Side-chain swaps in a minibinder against a Chloroflexota thioesterase

A lone tyrosine stands out at this site on a thioesterase from Chloroflexota, in a surface otherwise built from aliphatic side chains, charged residues and the edge of a beta strand. The binder is an 88-residue miniprotein. All structures and outcomes here are computed, by comparing predicted interfaces, and none is measured.

Target sequence: MVLLMERAGVAAVDPLLPEGYLTVGAHLDVRHLAPTPVGFEVVARAELLEVDGRALTFRVTLHDGTELAGEGLHRRAIVSLERFGQRVAEKAKQRE

Starting binder: QSEEELAEKRLELALKLMKEYMVPHGLIAEFEYREGNGEGPKISPTEKQKRLMEILMEFNEESRNAKTFEEIEKLFNKAVKKYKKEAQ

This is the structural model for those sequences.
């Protein structure tokens, strides 16, 4: 459930960012409302509610074809692909 | 102007367009999953939302090759005019 909601947030916004930028998940506050049986078709939905600098807030829901199975808020942060790669390289150098 | 400064300017203005002209009209994506299928996300925007998304995507594409802040700002103003036409 949570992974699908995160994927919906990515699908909503990452294609609309300039080249070289993407989002990473920062926070998820979701209520589980009902279990979803194995084999059910599910739809995760993300609606962008707010842009505050590089912070994005989404309303997220999951529907399993019969009922609302989850809902909440999801926050993502915009990051530079280049700077993210540099940070990973720097952390690798600190391993000793 | 460095490539990093140009990239940051493109992002700054893209986010301003998104905040001012797209969020009020709903920016929504749906991701449909069926077990064992592996299908990708499915975005189901309205026709107006599609037009608003296209304006931002055009700004991103055109500004990709801009070499100065002035060029990016001109493209931003072009996008703003398009958004204002959609509001009428």
């Amino acid at each position: 459930m949570v992974l699908l909601m995160e994927r919906a947030g990515v699908a909503a916004v990452d294609p609309l960012l300039p080249e070289g930028y993407l989002t990473v998940g920062a926070h998820l506050d979701v209520r589980h409302l009902a279990p979803t049986p194995v084999g059910f078709e599910v739809v995760a939905r993300a609606e962008l509610l707010e842009v505050d600098g590089r912070a994005l807030t989404f309303r997220v829901t999951l529907h399993d074809g019969t009922e609302l199975a989850g809902e909440g808020l999801h926050r993502r942060a915009i990051v530079s692909l280049e700077r993210f790669g540099q940070r990973v390289a720097e952390k690798a150098k600190q391993r000793e | 102007q460095s490539e990093e400064e140009l990239a940051e300017k493109r992002l700054e203005l893209a986010l301003k367009l998104m905040k001012e002209y797209m969020v009020p009209h709903g920016l929504i994506a749906e991701f449909e999953y069926r077990e064992g299928n592996g299908e990708g996300p499915k975005i189901s925007p309205t026709e107006k939302q599609k037009r608003l998304m296209e304006i931002l995507m055009e700004f991103n594409e055109e500004s990709r090759n801009a070499k100065t802040f002035e060029e990016i700002e001109k493209l931003f103003n072009k996008a703003v005019k398009k958004y204002k036409k959609e509001a009428q």

The binder's first helix lies across target P18, V51, I78 and that tyrosine, Y21. A binder strand and the loop after it pair with the target backbone from V42 to L48, and the second helix covers target L16 and E19. Every swap is in the binder, and each variant is compared with the working design, the best so far, which is initially the starting binder.

With F31->V and L56->F, predicted binding is reduced. On the binder strand, valine keeps the ring's contacts with target L4, R7 and A8 and its backbone pairing with A44. In the second helix, phenylalanine only grazes target L16, where leucine packs well, and binder N60 slips off target P18. The visible losses lie around position 56, though neither swap is tested alone.

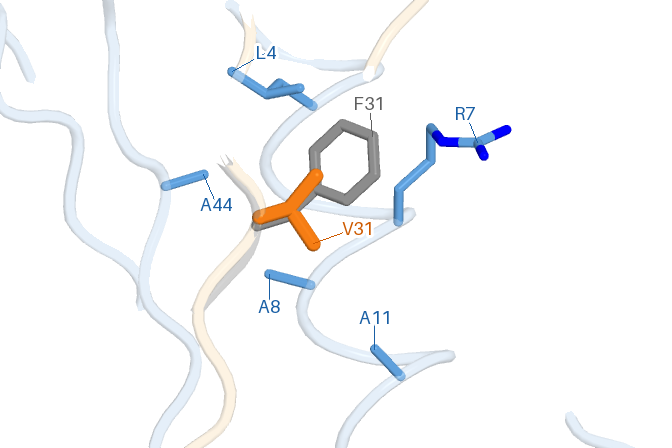
F31->V beside target L4, R7, A8 and A44, with the old side chain gray, the new one orange and target residues blue. Throughout, dashed lines are the polar contacts of just the one model drawn; the text follows the consensus of the predictions, so the two can differ.

Combining F31->V with Y33->E is predicted to be advantageous. Valine again preserves the contacts at 31. In the following loop, glutamate gives up the tyrosine's packing on target V42, keeps the backbone bond to it and the contact with L4, and forms a salt bridge with target R7. Binder E35 also gains target V38. An acid plausibly suits the nearby arginine, but the gain belongs to the pair. Both swaps enter the working design.

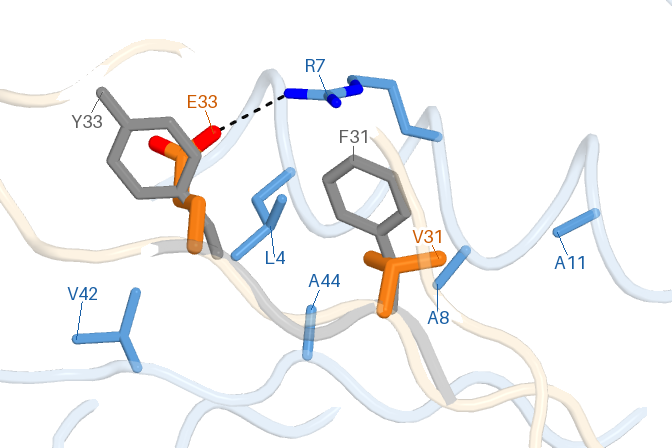
F31->V and Y33->E with target L4, R7, V42 and A44.

The modelled interface deteriorates with L11->M and L27->F. Methionine in the first helix reaches the same target residues as leucine: P18, Y21, R54 and I78. On the strand, phenylalanine keeps its backbone pairing and its contact with target L16, but trades packing on L48 for A12. Binder M18 also loses target L48, and binder A7 no longer packs on Y21, suggesting a looser hydrophobic patch.

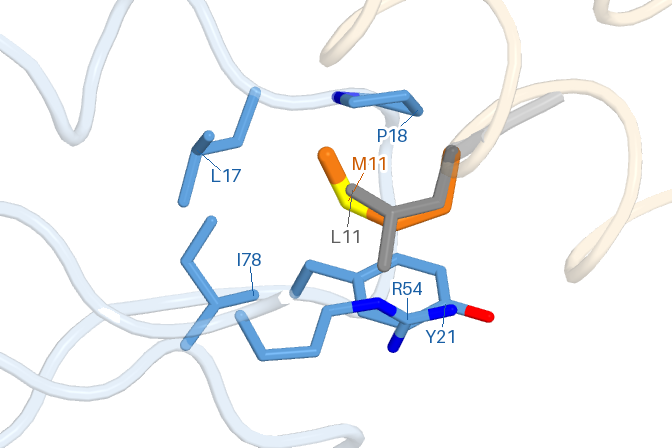
L11->M among target P18, Y21, R54 and I78.

M18->I together with L27->V is expected to reduce affinity. Isoleucine in the first helix meets target L16 instead of V13 and L48. The shorter valine loses the packing on target L16 and L48 and the backbone bond to L48. The pose shifts, bringing binder Q49 to the target backbone at A11 and A12 while the first helix sheds contacts with Y21, P18 and V51. Valine may be too short to anchor this end of the strand.

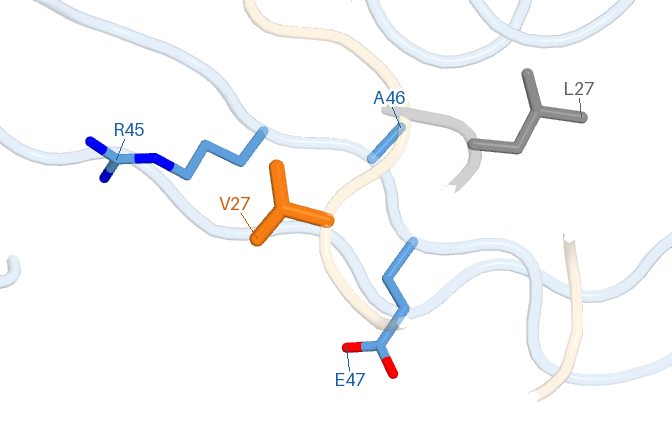
L27->V near target R45, A46 and E47, with the old binder laid onto the new pose.

The pair R34->S and L56->A is predicted to be tolerated, with no clear gain, so the working design stays. Serine in the loop lies against target E41 and drops the arginine's hydrogen bond to the G39 backbone. Alanine hardly reaches target L16, and the bridge from binder E33 to target R7 disappears. These contacts seem dispensable in this setting.

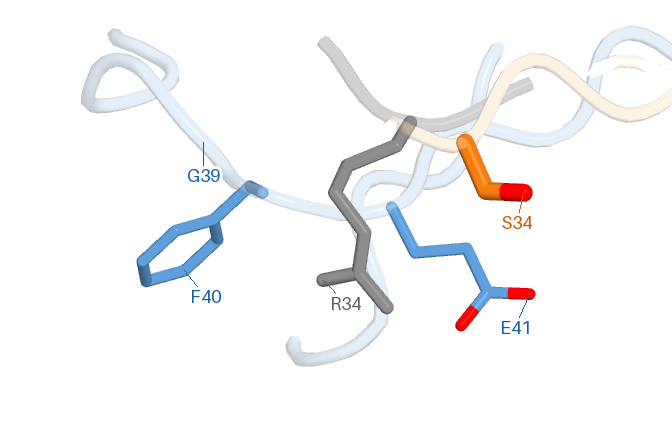
R34->S beside target G39, F40 and E41.

Predicted binding weakens with L27->F and R34->Y. Phenylalanine again exchanges packing on target L48 for A12, while tyrosine leaves target G39 for E41. Serine makes much the same move at 34 without an evident penalty, so suspicion falls on the ring at 27, although the tyrosine's bulk could also matter.

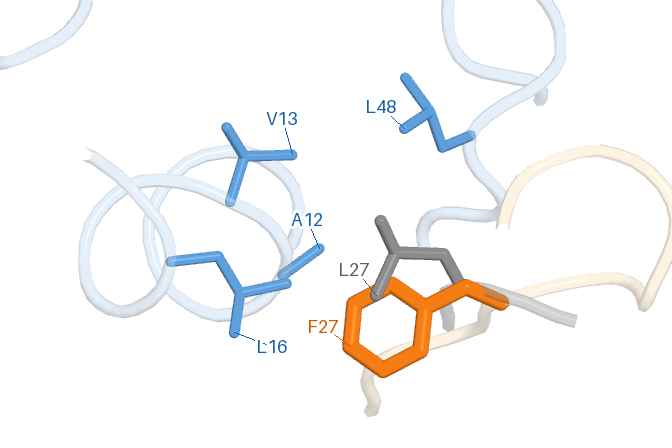
L27->F among target A12, V13, L16 and L48.

A14->V with R64->K is predicted to be damaging. Valine in the first helix still rests on target P18, but binder A7 loses its backbone hydrogen bond to Y21, as if the helix were nudged aside. In the second helix, lysine keeps the charge yet loses the arginine's salt bridge with target E19, perhaps for lack of reach. Either change could be responsible.

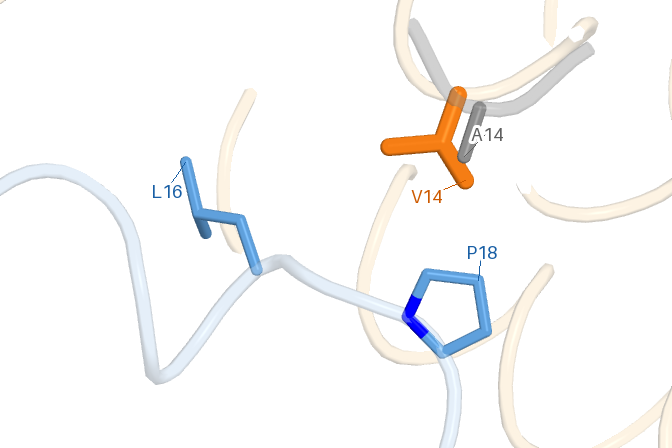
A14->V next to target L16 and P18.

With V23->E and E35->L, the modelled interface deteriorates sharply. Glutamate in the loop before the strand leaves target L48 for L49 and E50, with a hydrogen bond to the V51 backbone. Leucine at 35 keeps the backbone bonds to target G39 and F40 but packs on V42 instead of V38. Replacing a hydrophobic contact with an acid beside target E50 is a plausible cost, though the contacts do not clearly explain so large a drop.

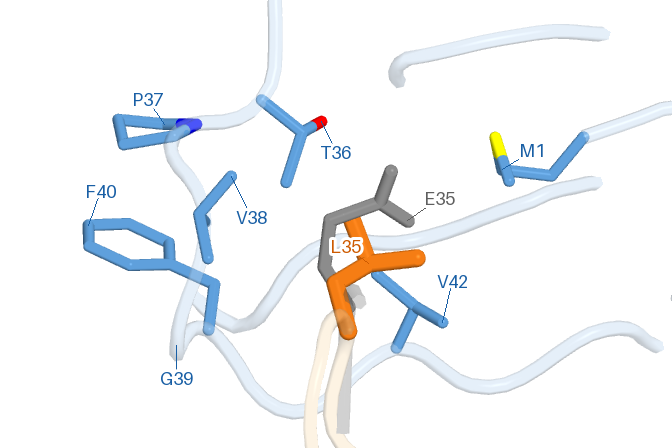
E35->L near target T36, V38, G39, F40 and V42.

N60->F and E61->K, both in the second helix, are expected to reduce affinity. The ring spreads over target L16, L17 and P18 but cannot make the asparagine's hydrogen bond to the L16 backbone. Position 61 has no lasting target contact either way. Binder A7 loses its bond to Y21 and binder A14 comes off P18, so the ring may displace the first helix.

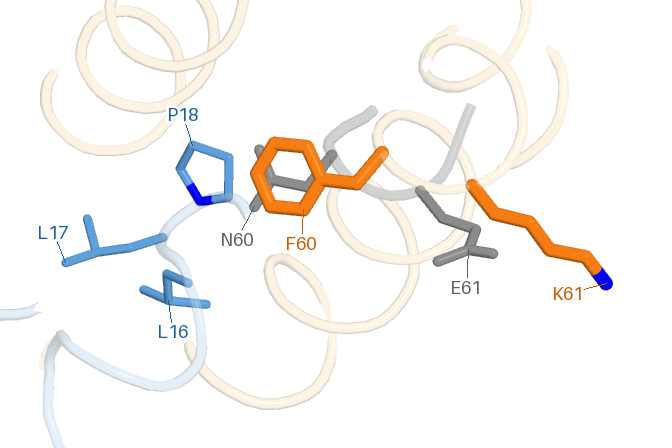
N60->F and E61->K with target L16, L17 and P18.

Predicted binding is reduced by L56->E with N60->D. Glutamate still touches target L16, now placing a charge against a hydrophobic side chain. Aspartate stays on target P18 but loses the bond to the L16 backbone, and binder L11 loses P18. As with phenylalanine, the missing amide donor at 60 is a likely contributor.

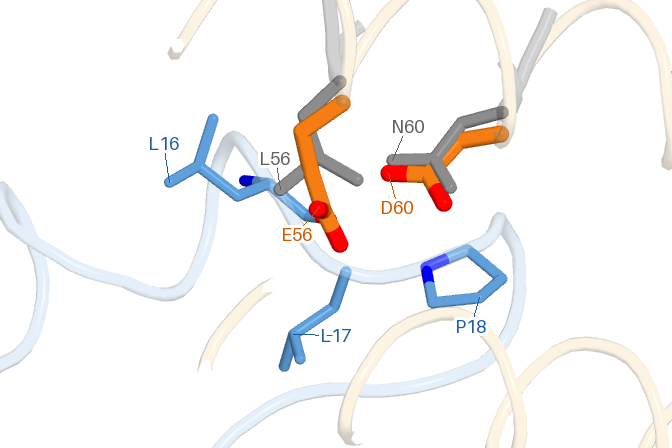
L56->E and N60->D beside target L16, L17 and P18.

The variant carrying L27->F and V31->F is predicted to weaken binding. The restored ring at 31 meets target L4, R7 and A8 just as valine does, while the ring at 27 once more favors A12 over L48. That loss of target L48 recurs with different partner swaps, which suggests that leucine fits better at 27.

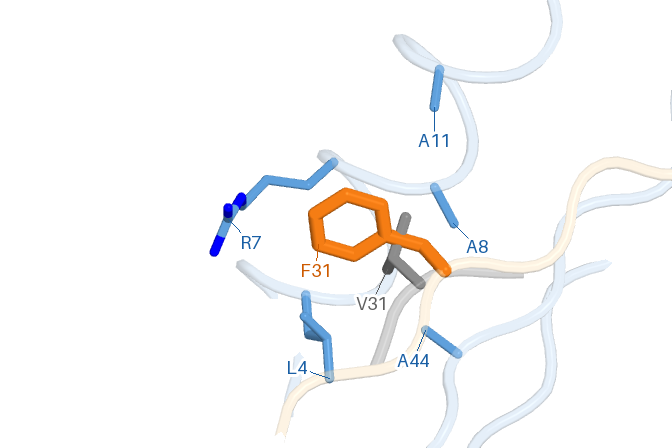
V31->F against target L4, R7, A8 and A44.

The modelled interface worsens with M18->E and E33->S. Glutamate at 18 retains target L48 but loses V13, and brings a charge into a hydrophobic patch. Serine keeps only the backbone bond to target V42, giving up L4 and the R7 bridge. Since that bridge has already vanished once without evident cost, the acid at 18 and the lost packing are likelier causes.

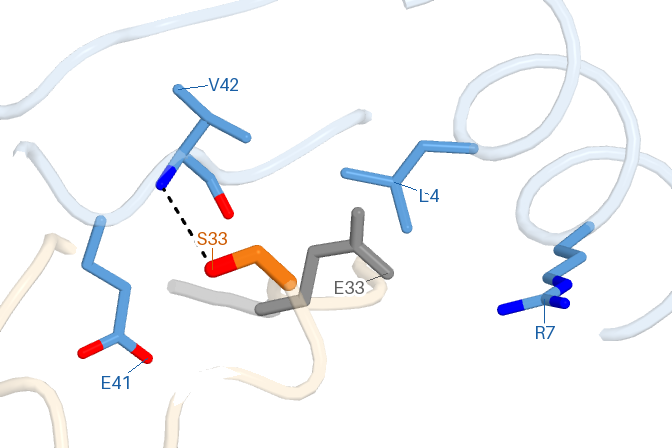
E33->S near target L4, R7, E41 and V42.

R10->Y with V23->H is predicted to be damaging. Tyrosine in the first helix keeps the arginine's contact with target P18 and adds a hydrogen bond to the L16 backbone. Histidine, however, loses the valine's hold on target L48 and finds no stable replacement. Binder A7 also leaves Y21, and the new bond apparently does not offset these losses.

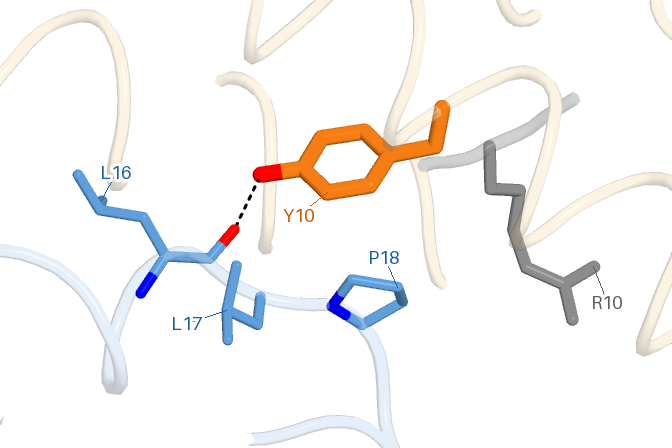
R10->Y beside target L16, L17 and P18.

With E8->Y and M18->L, predicted binding is essentially unchanged, and neither swap is kept. Glutamate at 8 only brushes the target, whereas tyrosine packs on R54 and hydrogen-bonds to R83. Leucine keeps target L48 and exchanges V13 for V51. Binder E30 and E33 lose their bridges to target R45 and R7, so gains and losses may cancel.

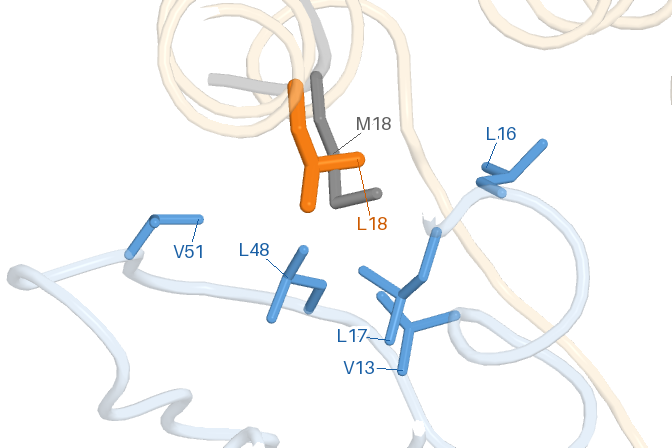
M18->L among target V13, L16, L17, L48 and V51.

E4->R and R34->K are expected to reduce affinity. Position 4, early in the first helix, makes no persistent target contact with either charge. Lysine lies on target G39 and E41 without the arginine's backbone hydrogen bond, and binder E35 loses V38. The serine variant tolerates similar losses, so the contacts leave this result unexplained.

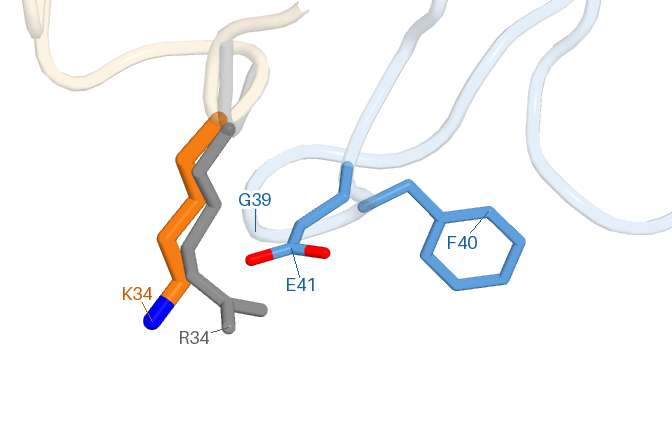
R34->K with target G39, F40 and E41.

Predicted binding falls with M22->F and P41->H. Phenylalanine, at the end of the first helix, packs on target L16 as methionine does. Histidine loses the loop proline's faint contact with target R7. The contacts say little here, though removing a proline could loosen the binder's own loop.

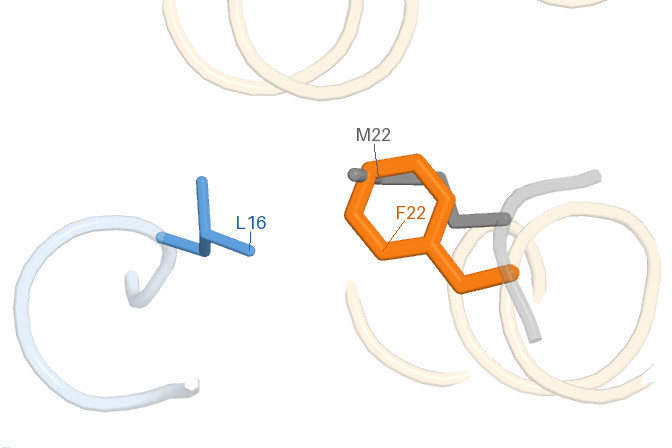
M22->F against target L16.

The modelled interface improves with A7->S and M18->I. Serine keeps the backbone hydrogen bond to target Y21 and replaces the alanine's packing with a side-chain hydrogen bond. Isoleucine only skims target L16, L17, L48 and V51, and binder R10 and M57 lose P18 and L16, respectively. The hydroxyl is an appealing explanation, but it is not isolated, and isoleucine's earlier appearance is confounded by L27->V. Both swaps join the working design.

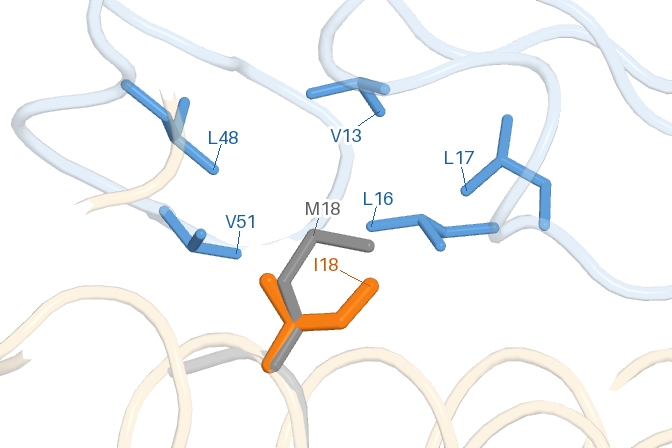
M18->I among target V13, L16, L17, L48 and V51.

Q49->I with L56->M is predicted to weaken binding. Neither residue at 49, in the second helix, holds a target contact, and methionine packs on target L16 like leucine. Binder L27 loses target A12, but that small change offers little explanation.

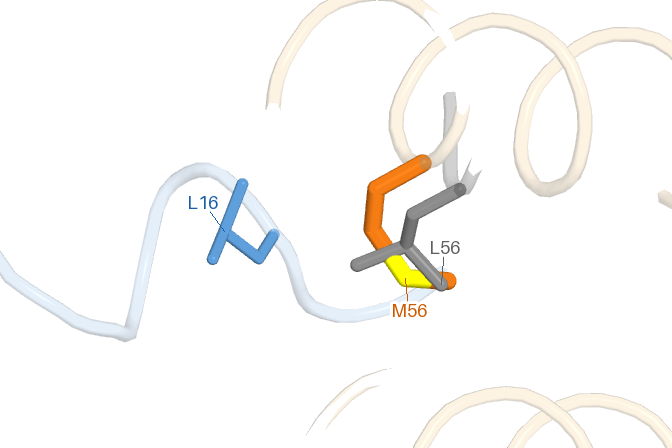
L56->M next to target L16.

The best design overall carries A7->S, M18->I, F31->V and Y33->E. Its interface is confidently modelled, and it is predicted to bind better than the starting binder.

Final binder: QSEEELSEKRLELALKLIKEYMVPHGLIAEVEEREGNGEGPKISPTEKQKRLMEILMEFNEESRNAKTFEEIEKLFNKAVKKYKKEAQ

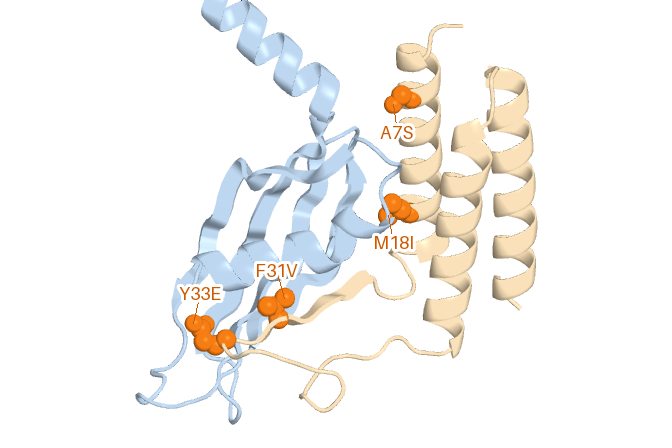
The final complex, with the target pale blue, the binder pale orange and the side chains that differ from the start as orange spheres.

For this target, the predictions favor a binder strand whose backbone pairs with target L48, A46, A44 and V42 through binder positions 27, 29, 31 and 33. Leucine suits 27, where it covers target A12, L16 and L48, and valine suffices at 31. Glutamate at 33 is favored in combination with that valine, although its bridge to target R7 is absent from the final model.

Around the strand, the favored design has aliphatic side chains at binder 11, 15, 18 and 23, over the surface formed by target P18, L48, V51 and I78. It keeps small residues at 7 and 14, with serine at 7 hydrogen-bonding to target Y21. In the second helix, asparagine at 60 donates a hydrogen bond to the target L16 backbone and arginine at 64 pairs with target E19.

Because the swaps come in pairs, the cautions are inferences. The predictions discourage phenylalanine or valine at binder 27, acidic or polar replacements at 23, an acid at 18, and loss of the amide at 60. Extra bulk near target L16 and P18 brings no predicted benefit, and most variants that break the bond from binder 7 to target Y21 also shed packing elsewhere, so that arrangement appears worth preserving.